A binder to this site has to meet two chemical demands at once: cover exposed aromatic and aliphatic side chains, and offer hydrogen-bond partners to the polar loops running between them. The target is an RHS repeat-associated core domain-containing protein from Serratia, possibly a single domain of it, and the binder is a nanobody. Every structure and every effect on binding described here is computed, not measured.

Target: MGCYLTPDPIGLAGGENPYAYVKNPLAWIDPLGLVPCPFKFSNNFETKLKKHAQDIYETSRKLGVPVAKGDKEGMKNFILSIVNDGSNLANPKFPWNTIESTSAYVKGKAVVLVNNSTNEILTFLHKDRISSFLQEAIK

Starting nanobody: EVQLQASGGGLVQAGGSLRLSCAASRSISSFEGMGWYRQAPGKQRELVASINRGGIINYPDSVKGRFAISRDNAENTVYLQMNSLKPEDTAVYYCNTPRSFTEEFWGQGTQVTVSS

Modelled complex:
Amino acid sequence: MGCYLTPDPIGLAGGENPYAYVKNPLAWIDPLGLVPCPFKFSNNFETKLKKHAQDIYETSRKLGVPVAKGDKEGMKNFILSIVNDGSNLANPKFPWNTIESTSAYVKGKAVVLVNNSTNEILTFLHKDRISSFLQEAIK
Amino acid sequence: EVQLQASGGGLVQAGGSLRLSCAASRSISSFEGMGWYRQAPGKQRELVASINRGGIINYPDSVKGRFAISRDNAENTVYLQMNSLKPEDTAVYYCNTPRSFTEEFWGQGTQVTVSS
């Protein structure tokens, strides 16, 4: 993770950071007061969500959690379920064009690219329809 | 819309060297990069070397230290210098340029044969 919610993620050995103390029994809380930033959709991806709909429908259906046609919140929730499960992280850092801070999350045929520094979701791809360059980057 | 011409293959004895060239029909400096792949009979195509638009280079362990990718933007050409060749390097070598995450162009292959 390249993003933290606390203003002093290192200096808490003798004290507590009130921003890191989250009252949620399902929330992960680091004893050092570090809480990773939540994932969010980049503005560019969110405005182009329809361009990814077919890939989302195909990959979600194969995983047994089909997203209904036109269900934008369902599409977003499906994508968030992938990135919020750290076991899906295939490549925490790969260079694709000039950007070195990209993480890839993979579940089944779903591929989600994330800005590693901000946790912004950049794009959604079907694993069988990506370039050979990207396939190598996420192996 | 982009044509890639691979050349420089041939027959060489083990321990020898070859230099492959891949010339693009137009400038690809705005594309995501260039890569070399190889495919031996009965095997899946595998990456040999890549260089992205920012100049970051990647090699698999099987060729690291023996192969070197480079490019000449003025000539729209990428090269693969292959040293210390082994019989297991025998394959058809292909160059590739990805325009995006989903669009890419391939050259025709050039045969490399390494005799023992």

Numbering runs sequentially along each chain, not by an antibody scheme. Edits are always in the binder, and each mutant is compared with the reference, the best design so far.

At the start, binder F101 in CDR3 lies against target W96, L113, L125 and L134, while its backbone hydrogen-bonds to target S131. Binder Y37 and E104 bond to target S132, and binder N52 to the backbone of target N97.

## Mutant 1

I51W/R53Y/P98T comes out far behind in the prediction. In the reference, CDR2 residues I51 and R53 only graze the target, while P98 in CDR3 rests on target F133. The mutant has no reliable placement, so the new aromatics and the lost proline cannot be judged separately.

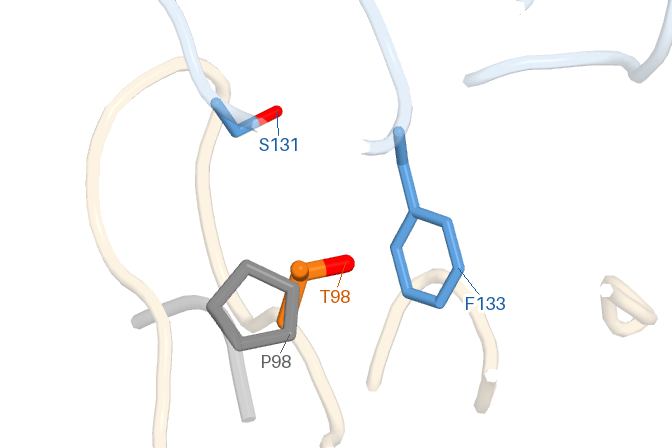
P98T beside target S131 and F133, with the old side chain gray, the new one orange and target residues blue. In every panel, a dashed line is a polar contact in that particular model; the text goes by what most predictions agree on, which may be fewer bonds.

## Mutant 2

F101L/T102L is predicted to diminish binding. Binder L101 keeps its backbone bonds and still reaches target W96 and L113, but loses L125 and L134. Binder L102 gains contact with target L125 and I130, apparently without compensating.

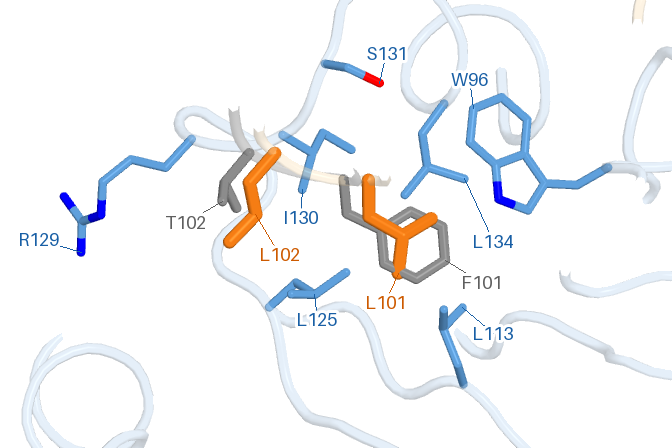
F101L/T102L among target W96, L113, L125, I130 and L134.

## Mutant 3

F101H/T102S is computed to be strongly unfavorable. A polar ring replaces the phenyl on the target's hydrophobic patch, and its lightly engaged neighbor shrinks. Poorer burial is plausible, but there is no dependable complex to inspect.

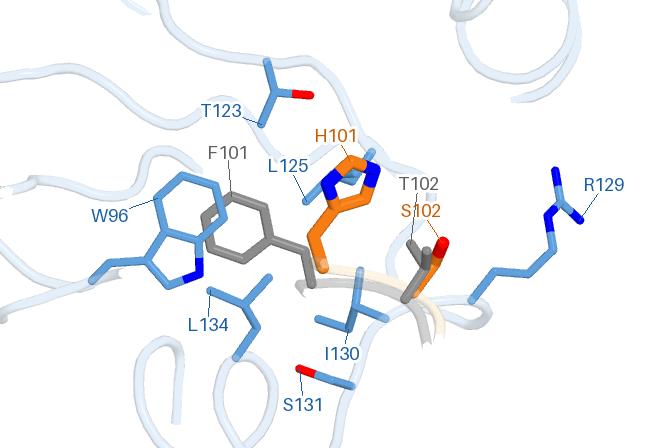
F101H/T102S near target W96, L125, S131 and L134.

## Mutant 4

With G33F/N52G, predicted binding is greatly reduced. Binder F33 in CDR1 reaches target P95 and F133, where glycine hardly made contact, but G52 gives up the bond to the target N97 backbone. That polar contact may be worth more than the added hydrophobic surface.

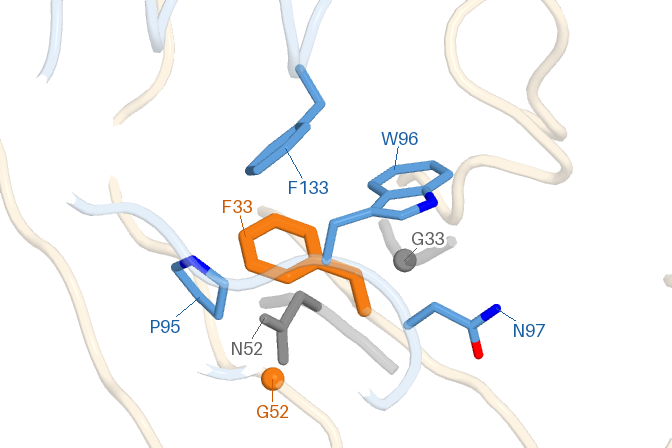
G33F/N52G with target P95, W96, N97 and F133.

## Mutant 5

I51T/F101L is inferior by the score. Binder T51 loses a marginal contact with target F133, while L101 keeps its backbone bonds and trades target L113 for F94. Both leucine mutants trail, hinting that it fits less well than phenylalanine, though neither isolates it.

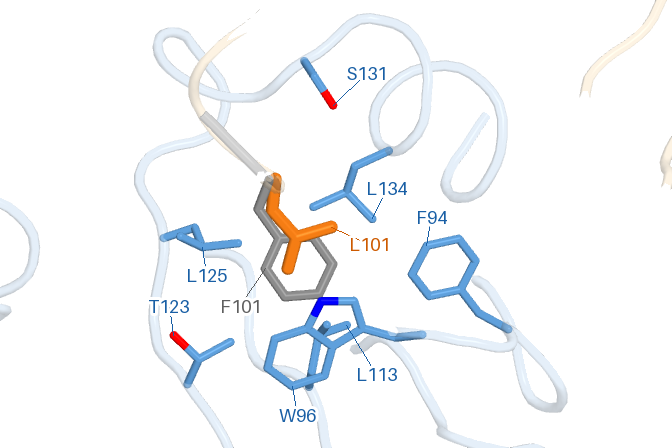
F101L against target F94, W96, L113, L125 and L134.

## Mutant 6

E32H/G33Y/F101V falls far behind in the prediction. It puts rings at two CDR1 positions that skim target F133 and shortens the side chain covering the hydrophobic patch. No trustworthy pose emerges to show which matters.

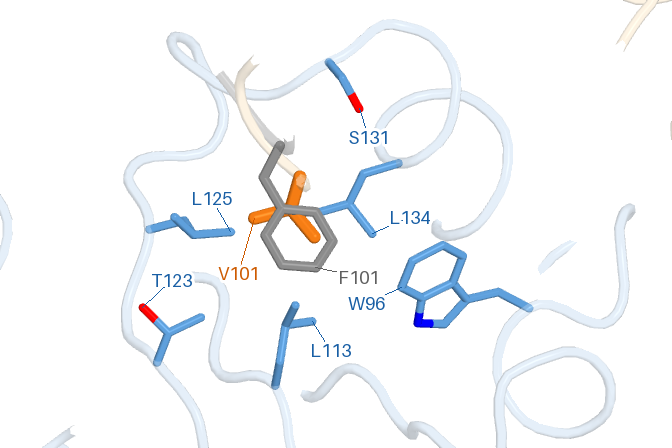
F101V facing target W96, L113, L125 and L134.

## Mutant 7

N52R/T102R/E104T is predicted to diminish binding sharply. It adds two long cations and replaces the side chains that bond to target N97 and S132. Losing those partners may be the cost, but the mutant cannot be placed with confidence.

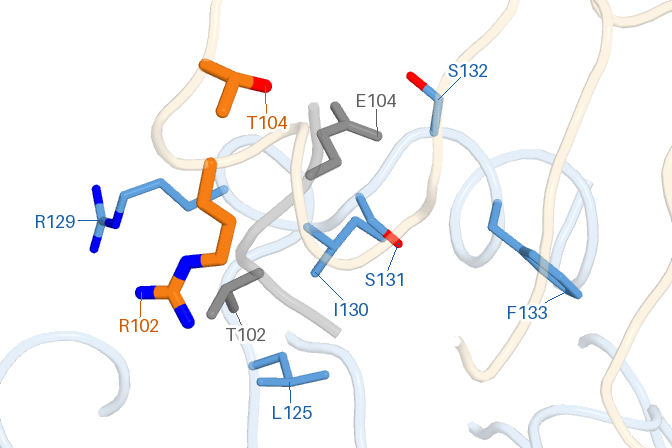
T102R/E104T laid onto the reference pose, near target R129, S131 and S132.

## Mutant 8

E32D/N52S/F101P comes out ahead in the prediction and becomes the reference. Where binder E32 merely brushed the loop, the shorter D32 settles against target W96, N97 and T98, bonding to the side chain and backbone of T98. Binder S52 exchanges the bond to target N97 for contact with P95, and binder R53 gains a bond to the target T98 backbone.

Binder P101 retains only target L113 from the hydrophobic patch, but preserves the main-chain pairing with S131, while binder T102 now meets target L125. The new polar contacts, perhaps helped by a stiffer CDR3, seem to outweigh the lost ring, though no edit can be credited alone.

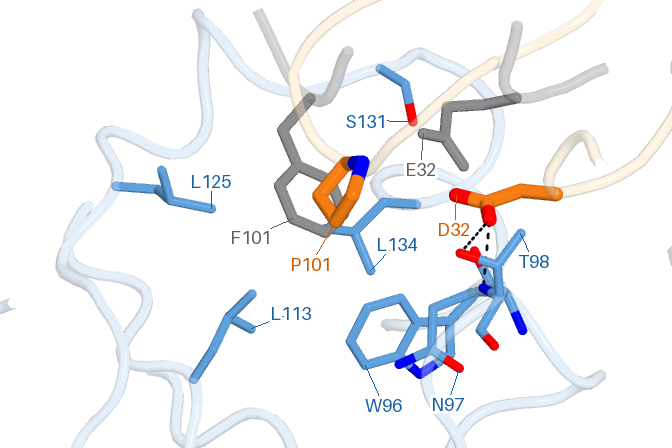
F101P and E32D with target W96, N97, T98, L113 and S131.

## Mutant 9

S50K/P98S is far inferior by the score. Binder K50 touches target F133 as serine did, but S98 largely lets go of that ring. The bonds from binder D32 and R53 to the target T98 backbone also vanish, suggesting a disturbance beyond the edited positions.

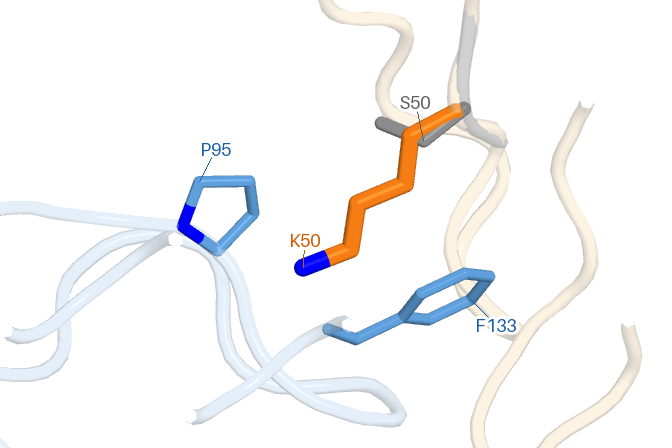
S50K near target P95 and F133, with the old binder laid onto the new pose.

## Mutant 10

For S50D/P101I, predicted binding drops steeply. A carboxylate replaces the serine next to target F133, and isoleucine removes proline's backbone restraint. Burying charge against an aromatic face could be costly, but no credible pose is available to confirm it.

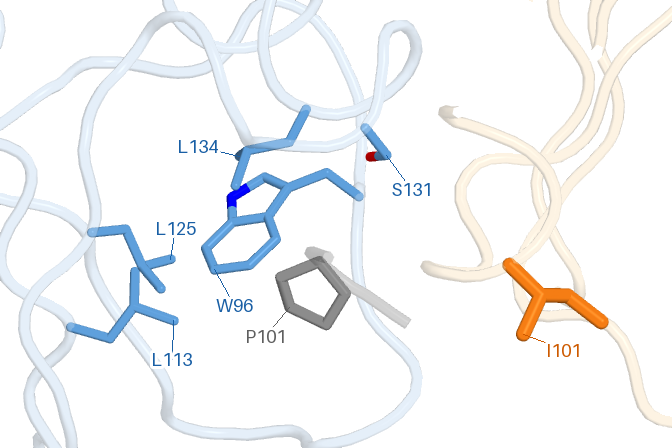
P101I laid onto the reference pose, by target W96, L113, L125 and S131.

## Mutant 11

S52M/E104S is computed to be highly unfavorable, and the binder's position becomes uncertain. Methionine adds bulk beside target P95. Serine is probably too short to reproduce the bond from binder E104 to the target S132 backbone.

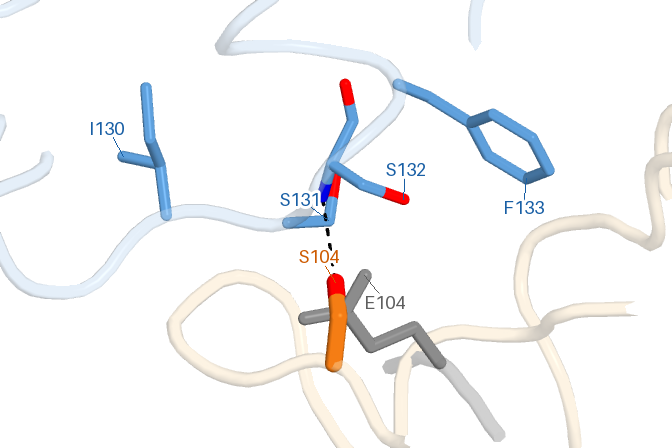
E104S alongside target S131, S132 and F133.

## Mutant 12

G33N/P101N/E104L lands well behind in the prediction, by a large margin. It adds an amide near target F133, puts another on the hydrophobic patch, and removes the carboxylate serving target S132. Without a settled pose, the loss cannot be apportioned.

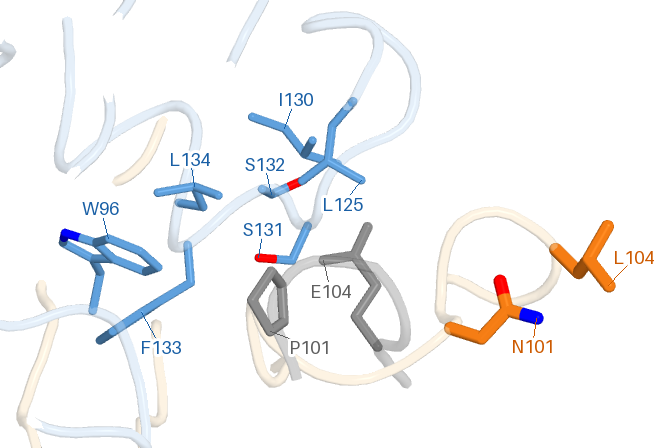
P101N/E104L laid onto the reference pose, near target W96, L125, S131 and S132.

## Mutant 13

I51L/P101H is predicted to diminish binding. Binder L51 makes no lasting contact, while H101 spreads across target W96, L113, L125 and L134. Meanwhile binder D32 loses its contact with target W96 and N97 and its bond to the T98 backbone. Wider coverage of the patch may come at the loop's expense.

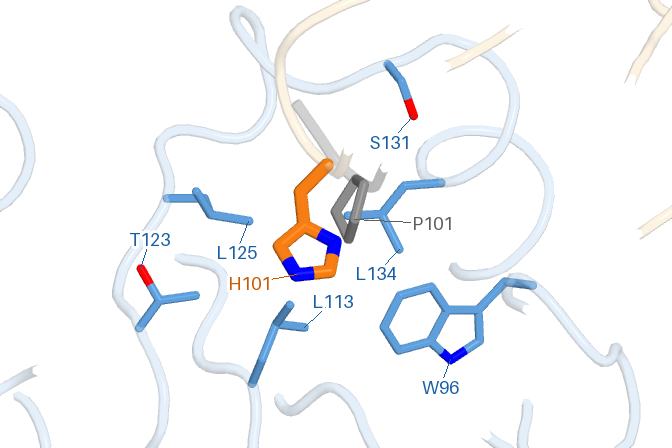
P101H against target W96, L113, L125 and L134.

## Mutant 14

G33N/P98A is predicted to boost binding and takes over as the reference. Binder N33 now leans on target F133, A98 keeps the contact proline had there, and the pose shifts. Binder D32 and R53 release the target T98 backbone and, together with S52, bond to target N97 instead.

Modest side chains around the ring may let CDR1 and CDR2 meet that loop more snugly. G33N also appeared in mutant 12, so that loss probably reflects its accompanying edits or its different context.

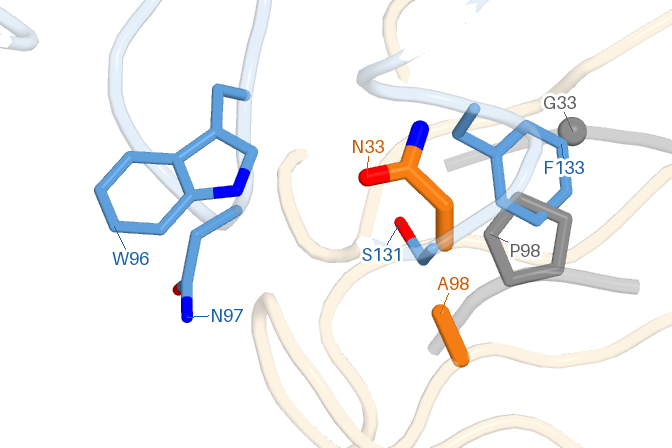
P98A/G33N with target W96, N97, S131 and F133.

## Mutant 15

D32E/A98W is much inferior by the score. It lengthens the acid that bonds to target N97 and puts an indole where a methyl sufficed against target F133. Crowding is a reasonable guess, although no convincing complex is obtained.

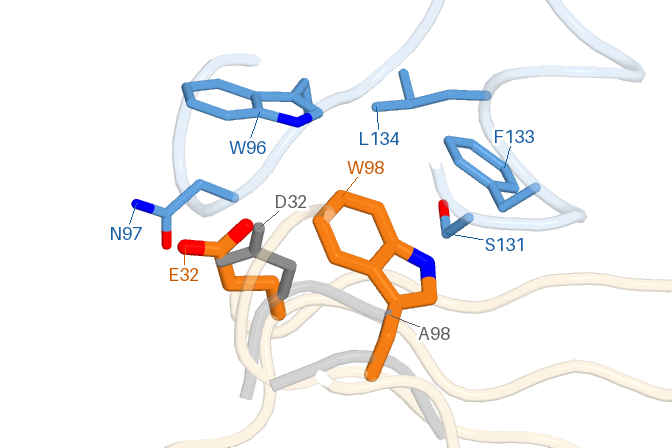
A98W/D32E near target W96, N97 and F133.

## Mutant 16

With M34V/G54T/N96I, predicted binding is reduced. Binder V34 stays peripheral, and binder I96 contacts target F133 as asparagine did. Binder T54 loses glycine's main-chain bond to target N97, and the bonds from binder D32, S52 and R53 to that residue go too. New framework contacts with target F94 and S132 do not make up the difference. The CDR2 turn may need glycine's flexibility.

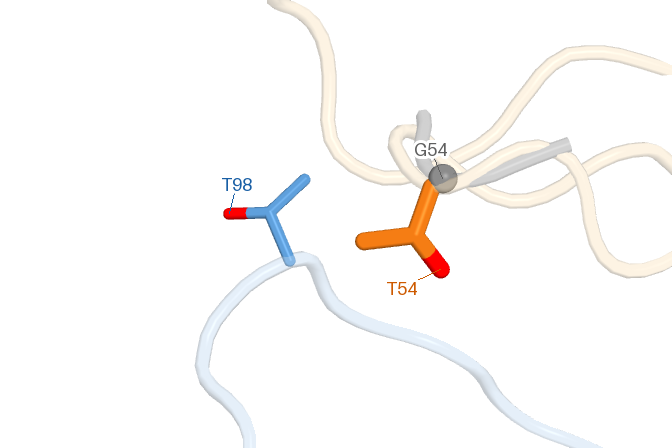
G54T beside target T98, with the old binder laid onto the new pose.

## Mutant 17

D32N/G35W is computed to be severely unfavorable and yields no reliable pose. It neutralizes the binder's partner for target N97 and puts tryptophan where glycine just reached target F133. A clash seems plausible, but the two edits are not separated.

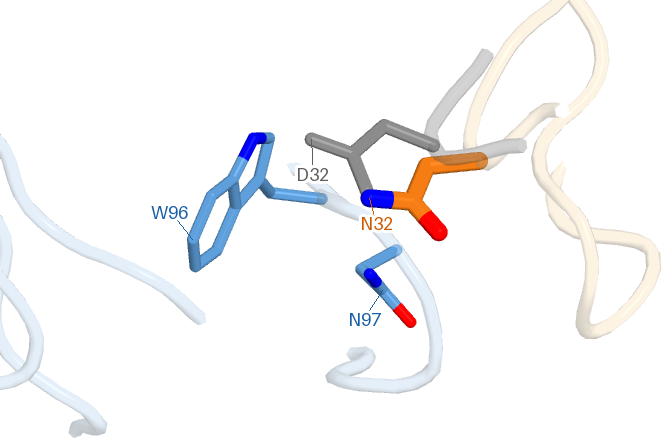
D32N laid onto the reference pose, next to target W96 and N97.

## What the target wants

The best design is mutant 14, which carries E32D/G33N/N52S/P98A/F101P. It is far ahead of the start in the prediction, with a confidently modelled interface.

Final nanobody: EVQLQASGGGLVQAGGSLRLSCAASRSISSFDNMGWYRQAPGKQRELVASISRGGIINYPDSVKGRFAISRDNAENTVYLQMNSLKPEDTAVYYCNTARSPTEEFWGQGTQVTVSS

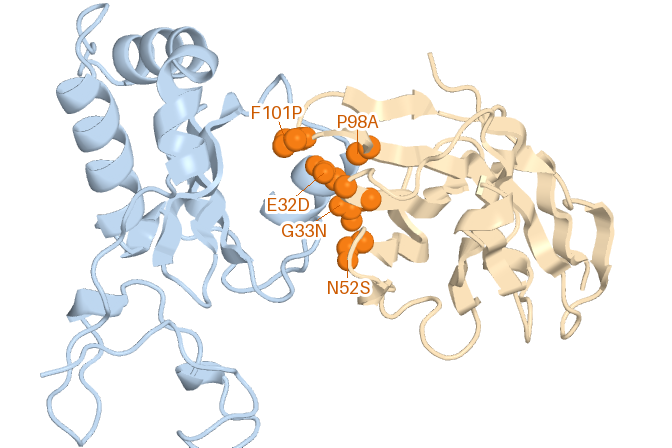
The final complex, with the target pale blue, the binder pale orange and side chains that differ from the start as orange spheres.

The predictions favor short polar groups and accessible backbone facing target N97: aspartate at binder 32, serine at 52, and the main chain of R53 and G54. Around target F133 they favor compact side chains, namely binder N33, S50, N96 and A98, with framework Y37 alongside.

At binder 101 they favor proline, which in the final model pairs its backbone with target S131 and contacts target W96, L125 and L134 without an aromatic ring. Binder E104 supplies the hydrogen bonds to target S132, backed by contact from W106, and every mutant replacing it fares much worse.

The predictions argue against bulky rings at binder 33, 35 and 98, charge at 50, and hydrophobic contact gained at the cost of bonds to the target's N97 loop. Since all edits came in combination, these preferences are inferences from patterns across the mutants.